Engineer: The target is the flagellar FliJ protein from Zooshikella: MEMKRSDRLSTVLRVAEVKEAKVAKQFGRLQEQLLYEQKKLEQLLNYETEYQENAKPAAGRPVTVRRLQQMSQFLTQLTQAVHQQQQQVDNINKHCESLRDVWVEAHQHTQTMQQLLDRYRQEEQRQEEKQEQQDADEVNTQQFIRGKQGQ

The starting minibinder is: MAKILRLLRRALRNADDPDEFRRLLEELEEEAKKSPDPVIRPLIRAAIRFPGPDAKDPIKFLIDFLE

Structure prediction before any mutation:
Amino acid sequence: MEMKRSDRLSTVLRVAEVKEAKVAKQFGRLQEQLLYEQKKLEQLLNYETEYQENAKPAAGRPVTVRRLQQMSQFLTQLTQAVHQQQQQVDNINKHCESLRDVWVEAHQHTQTMQQLLDRYRQEEQRQEEKQEQQDADEVNTQQFIRGKQGQ
Amino acid sequence: MAKILRLLRRALRNADDPDEFRRLLEELEEEAKKSPDPVIRPLIRAAIRFPGPDAKDPIKFLIDFLE
Repeated sequence: MEMKRSDRLSTVLRVAEVKEAKVAKQFGRLQEQLLYEQKKLEQLLNYETEYQENAKPAAGRPVTVRRLQQMSQFLTQLTQAVHQQQQQVDNINKHCESLRDVWVEAHQHTQTMQQLLDRYRQEEQRQEEKQEQQDADEVNTQQFIRGKQGQ
Repeated sequence: MAKILRLLRRALRNADDPDEFRRLLEELEEEAKKSPDPVIRPLIRAAIRFPGPDAKDPIKFLIDFLE
């Protein structure tokens, strides 16, 4: 049995749909990672803010020079950690932007193949309807001829 | 990172034992050196510079952050 052009194209479309779904899944996983890393950045920023507020001398409570030095050193490292986490978030966000472009391209390819498949099916349907009308006309002609002969 | 978290928890539990606490912080420093994580390594190194009781709050934060 010879395959229709639409049947052959439907196989190509199926491959395109699998590729699009695969990219969409990768994009979703990366977005989940971005949300996770953004939450970690928020945790660091909140702790940095609290630590800075707690490091300010409260009225009536003296702080030794040694304790102040230790707090300053820890705050320096905490600020560095915030910076490093911000860079991680920025890097993942750039990767998300790149993967979004890949998904858009895959989606457009799938849509193009779907539109072509729809056109082939419509053309094939029109040809089938044309043949069915021709077949019906031939049957009616044969019944008319038989009715005359039976007279 | 699982070993670092276990060491942090042990250090918190043993903060009132000066010899055990110091040994755990030395082990933490060695594990932090092995980590490629640019966020965790400097935080651990800074936290272990606090003497025993003062290190509790930074260690509690690090445990929460890593969980």

Analyst: All structures and binding effects here are computed predictions, not laboratory measurements.

Engineer: What does F65H do? The binder's Phe65, in helix 4, rests against target Lys40, Gln43 and Leu44, with a backbone hydrogen bond to Lys40.

Analyst: It is predicted to destabilize the complex severely, and no reliable binding pose emerges. Histidine keeps a ring but is more polar, which probably suits Leu44 and the hydrocarbon stretch of Lys40 poorly.

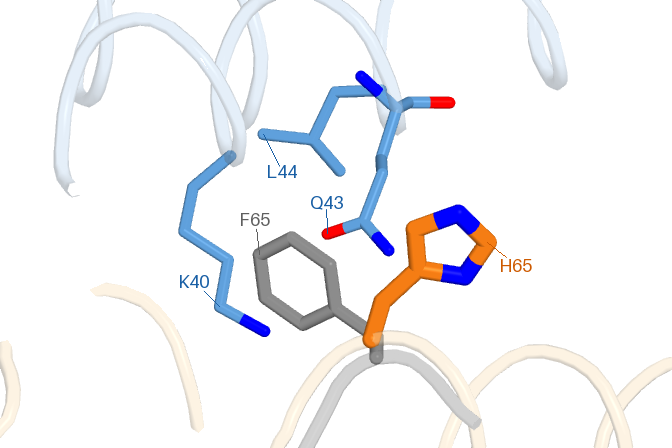
F65H overlaid on the starting pose by target Lys40, Gln43 and Leu44, with the old side chain gray, the new orange and target residues blue. These views use one predicted model apiece and draw its polar contacts as dashes; the text counts only contacts that most of the models share.

Engineer: And F65S, against those same three target residues?

Analyst: A large destabilization is predicted, again with no dependable pose. Small, polar serine presumably leaves bare the surface that phenylalanine covers.

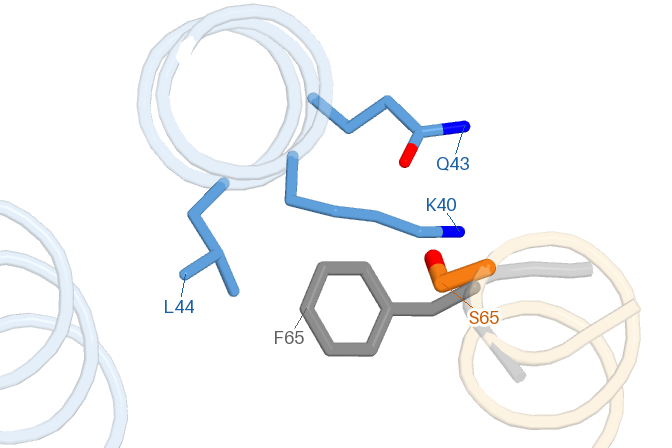
F65S overlaid on the starting pose, with target Lys40, Gln43 and Leu44.

Engineer: One helical turn away, the binder's Phe61 contacts target Leu44 and Tyr47. What about F61N?

Analyst: The complex is predicted to be far less stable, and the binder cannot be placed with confidence. A short amide is likely a poor substitute for a ring against these hydrophobic side chains.

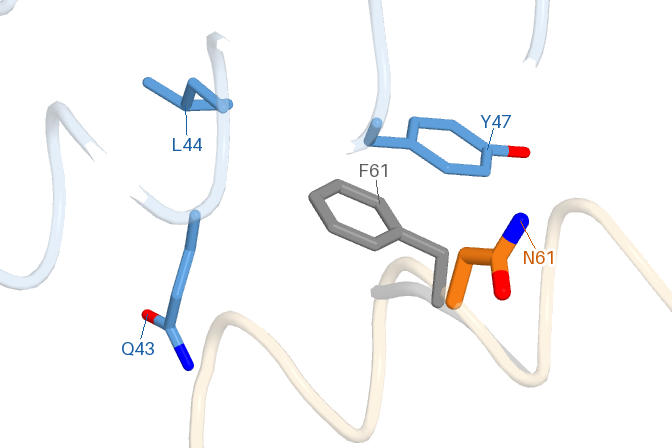
F61N overlaid on the starting pose, with target Gln43, Leu44 and Tyr47.

Engineer: In binder helix 3, Arg49 hydrogen-bonds to target Gln73. How does R49Q fare?

Analyst: It is predicted to stabilize the complex and becomes the working design. Gln49 lies against target Gln73 and Phe74. The binder's Pro42 picks up Gln80 and Ala81, while its Leu43 trades Leu78 for Leu44. The shorter, neutral side chain may let the helix settle more comfortably.

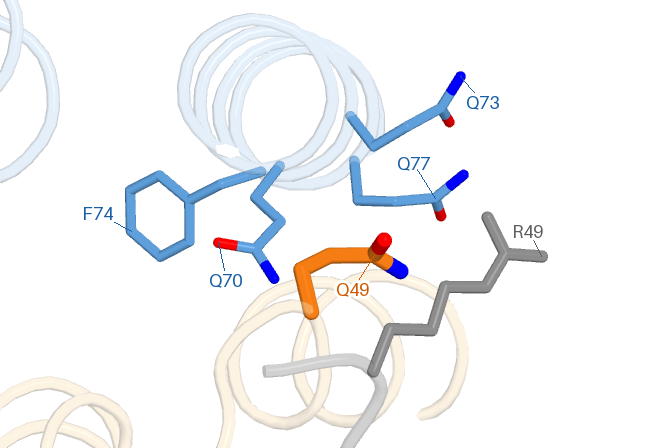
R49Q with target Gln70, Gln73, Phe74 and Gln77.

Engineer: So binder Pro42 now touches Gln80 and Ala81. What happens with P42A?

Analyst: The prediction is a less stable complex. Ala42 keeps only Ala81, and although binder Arg45 gains a hydrogen bond to target Gln77, binder Phe50 loses Arg67, Gln70 and Met71. Proline's rigid ring may help set the angle at which the helix meets the target.

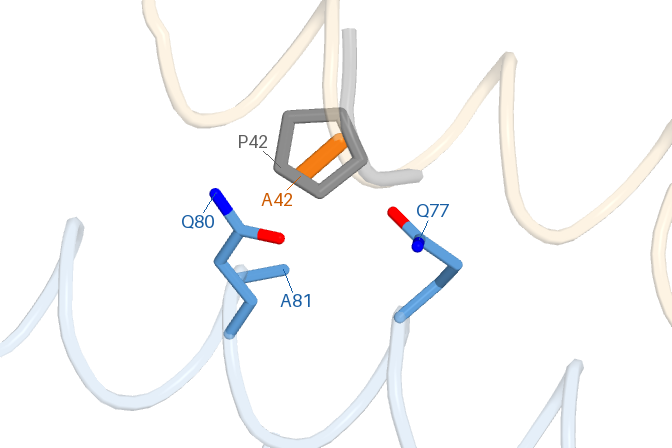
P42A with target Gln77, Gln80 and Ala81.

Engineer: Binder Phe65 still leans on Lys40, Gln43 and Leu44. What about F65M?

Analyst: That is predicted to destabilize the complex greatly. Met65 retains Lys40 and Leu44 but not Gln43, and binder Val39 and Pro42 lose contacts too, despite gains at Leu43 and Phe61. Taken with histidine and serine, this suggests the site needs a broad, flat, nonpolar ring.

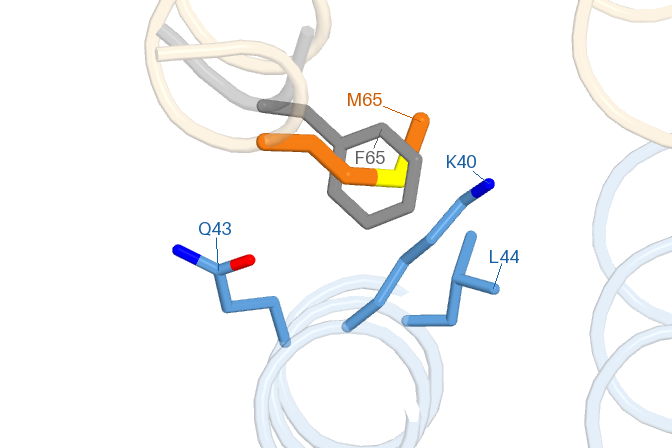
F65M with target Lys40, Gln43 and Leu44.

Engineer: The binder's Ala46, in helix 3, sits against target Phe74 and Gln77. What does A46L give?

Analyst: Predicted stability drops sharply, leaving no trustworthy pose. The helices probably approach so closely here that a methyl group fits and a leucine does not.

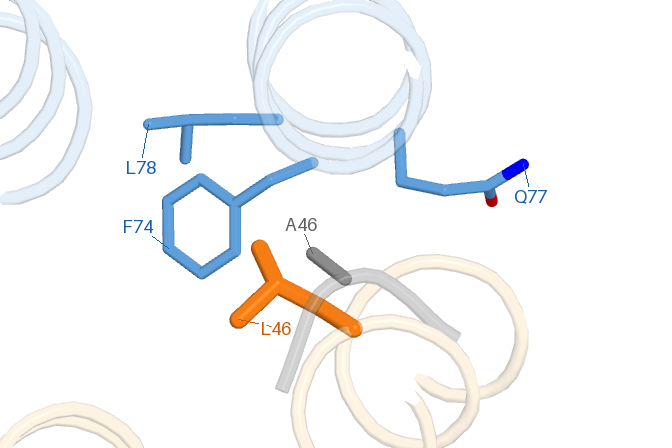
A46L with target Phe74, Gln77 and Leu78.

Engineer: Asp57, in binder helix 4, only grazes target Tyr47. How about D57Y?

Analyst: It is predicted to be strongly destabilizing, and the binding pose becomes uncertain. So light a contact does not explain that. A bulky ring might crowd the site, or losing the acid might disturb the binder's own helix.

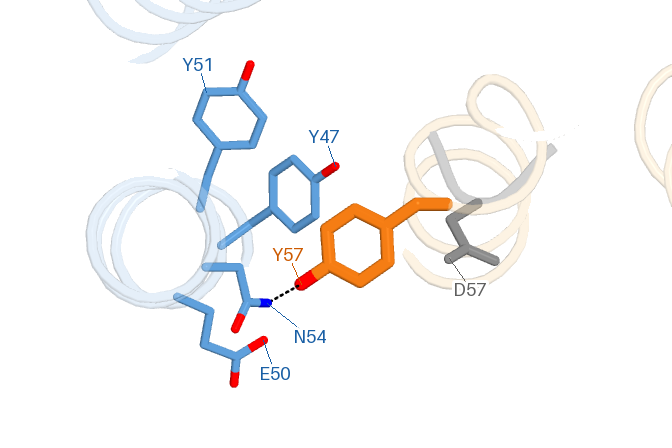
D57Y with target Tyr47, Glu50, Tyr51 and Asn54.

Engineer: The binder's loop residue Phe50 touches target Tyr51, Arg67, Gln70, Met71 and Phe74. What comes of F50L?

Analyst: A more stable complex is predicted, so the working design now carries R49Q and F50L. Leu50 keeps Gln70, Met71 and Phe74. Binder Leu43 gains Phe74 and Leu78, and Pro51 reaches Gln70, while Pro38 and Val39 lose contacts around target Gln84 and Gln85. A smaller hydrophobic residue may let the middle of the interface seat better.

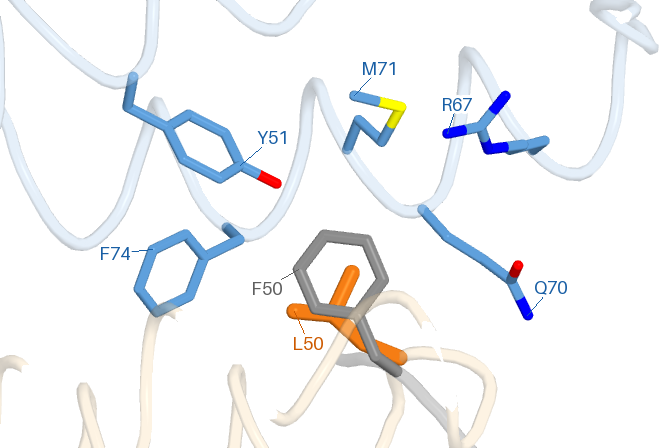
F50L with target Tyr51, Arg67, Gln70, Met71 and Phe74.

Engineer: Next in that loop is Pro51, now against target Gln70. What does P51H do?

Analyst: Predicted stability is essentially unchanged, and the working design keeps proline. His51 also touches Gln70. Gains at binder Val39 and Pro42 seem to offset losses at Leu43 and Leu50.

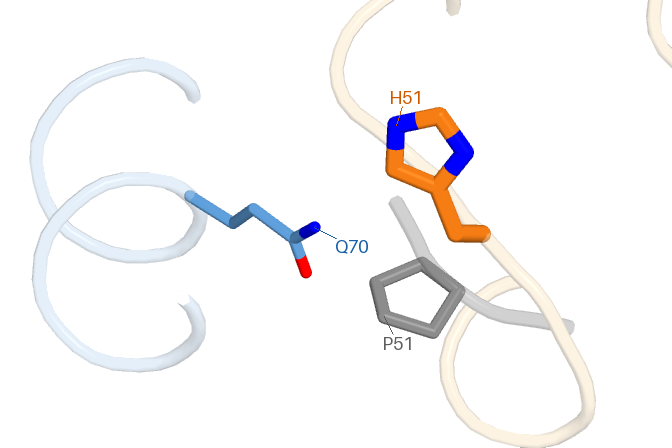
P51H with target Gln70.

Engineer: And P51E, replacing the same proline beside Gln70?

Analyst: This mutation is predicted to stabilize the complex, and it joins the working design. Glu51 lies along target Arg67 and forms a salt bridge with it, while binder Asp54 gains a hydrogen bond to the backbone of target Ala58. Since histidine makes no difference, the benefit probably comes from the negative charge rather than from removing proline.

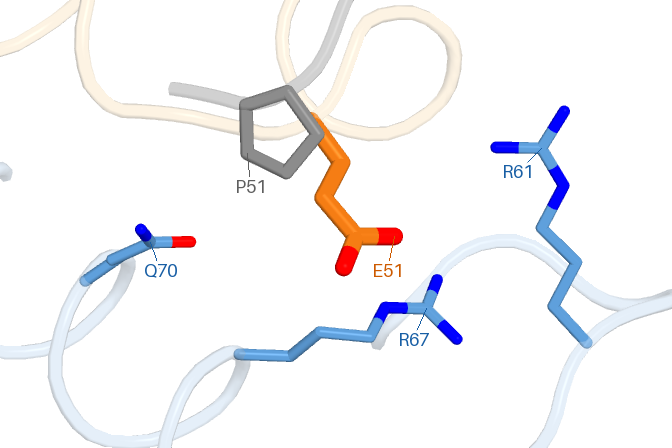
P51E with target Arg61, Arg67 and Gln70.

Engineer: In helix 3, binder Leu43 nestles among target Phe74, Gln77, Leu78 and Ala81. What about L43R?

Analyst: Heavy destabilization is predicted, with no credible pose. Arginine would likely bury a charge in a mostly hydrophobic patch with no acid to pair with.

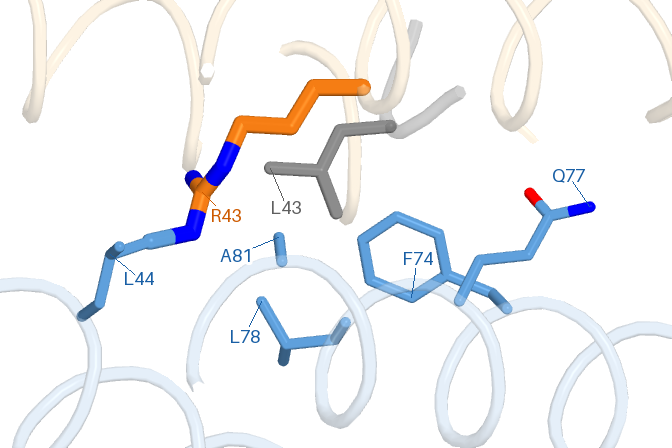
L43R with target Leu44, Phe74, Gln77, Leu78 and Ala81.

Engineer: Binder Leu50 contacts Gln70, Met71 and Phe74. How does L50N turn out?

Analyst: The variant is predicted to form a much less stable complex. Asn50 hardly brushes Phe74, binder Ala47 loses its contact with that ring, and the salt bridge from Glu51 to Arg67 disappears. Asparagine is close to leucine in size, so polarity is the likely problem. Nonpolar packing here may also position the neighboring glutamate.

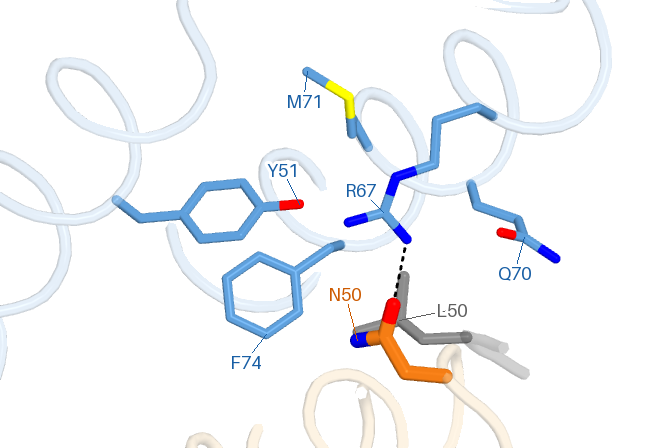
L50N with target Tyr51, Arg67, Gln70, Met71 and Phe74.

Engineer: What about L43F, where the binder's leucine meets Phe74, Gln77, Leu78 and Ala81?

Analyst: It is predicted to destabilize the complex, though less than arginine does. Phe43 holds on to Phe74 and Leu78 but loses Gln77 and Ala81. The ring seems to have suitable chemistry but a poorer shape for this patch than branched leucine.

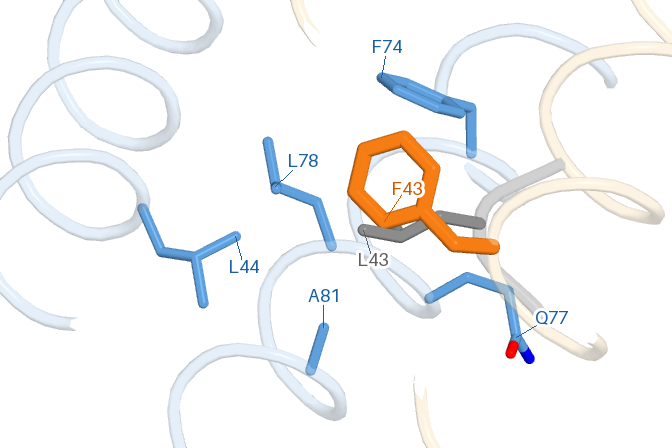
L43F with target Leu44, Phe74, Gln77, Leu78 and Ala81.

Engineer: Binder Phe61 now covers target Gln43, Leu44 and Tyr47. What does F61M do?

Analyst: Predicted stability falls. Met61 touches only Tyr47, and a new contact between binder Pro58 and target Tyr51 does not make up for it. Methionine costs less than asparagine, probably because it stays hydrophobic, but it lacks the ring's breadth.

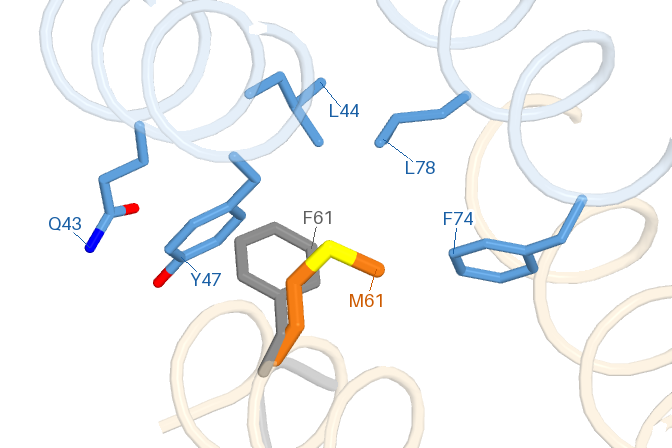
F61M with target Gln43, Leu44, Tyr47, Phe74 and Leu78.

Engineer: And D57E, where the binder's aspartate just skims target Tyr47?

Analyst: The prediction shows no appreciable change in stability, so Asp57 stays. Glu57 makes the same marginal contact. The position appears to tolerate either acid, unlike the large, neutral tyrosine.

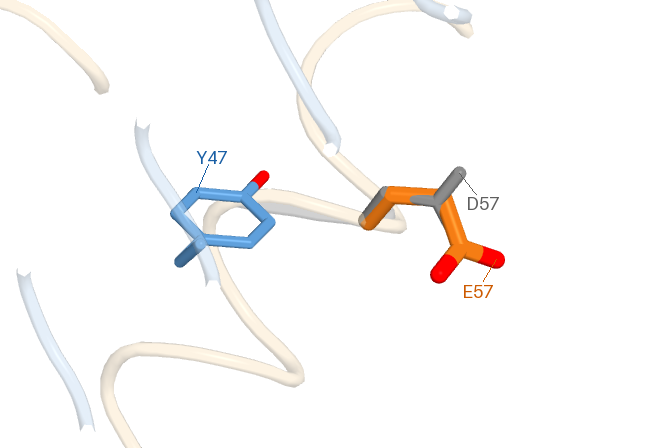
D57E with target Tyr47.

Engineer: Which design comes out best overall?

Analyst: The one carrying R49Q, F50L and P51E. It is predicted to form a far more stable complex than the starting design, with a confidently modelled interface.

Its sequence is: MAKILRLLRRALRNADDPDEFRRLLEELEEEAKKSPDPVIRPLIRAAIQLEGPDAKDPIKFLIDFLE

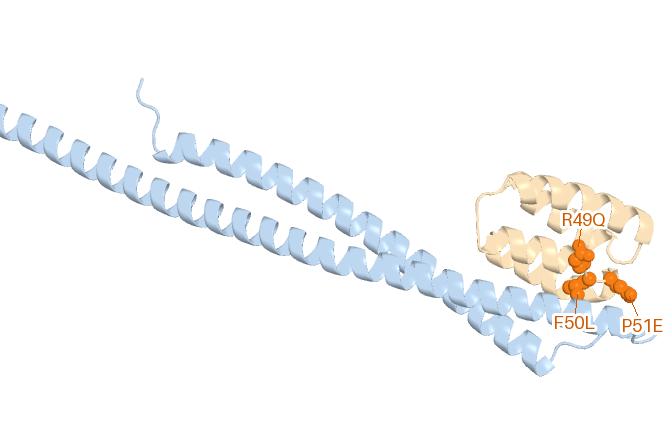
The final complex, with the target pale blue, the binder pale orange and the side chains that differ from the start as orange spheres.

Engineer: What does this target want from a binder?

Analyst: The predictions favor hydrophobic coverage of two target helices, with shapes matched closely. Along the helix bearing Lys40, Gln43, Leu44 and Tyr47, they favor phenylalanine at binder positions 61 and 65. Even methionine falls short there.

On the other helix, target Phe74 is the hub, touched by binder Leu43, Ala46, Ala47, Leu50 and Pro58. Leucine is preferred to phenylalanine at both 43 and 50, and position 46 is best kept small. Proline does better than alanine at 42, and glutamine better than arginine at 49, where the final model shows a backbone hydrogen bond to target Gln70.

At the edge, the predictions favor negative charge near target Arg67, which forms salt bridges with binder Glu51 and Asp54. They argue against polar or charged side chains at 43, 50, 61 and 65, and against bulky replacements at 46 and 57.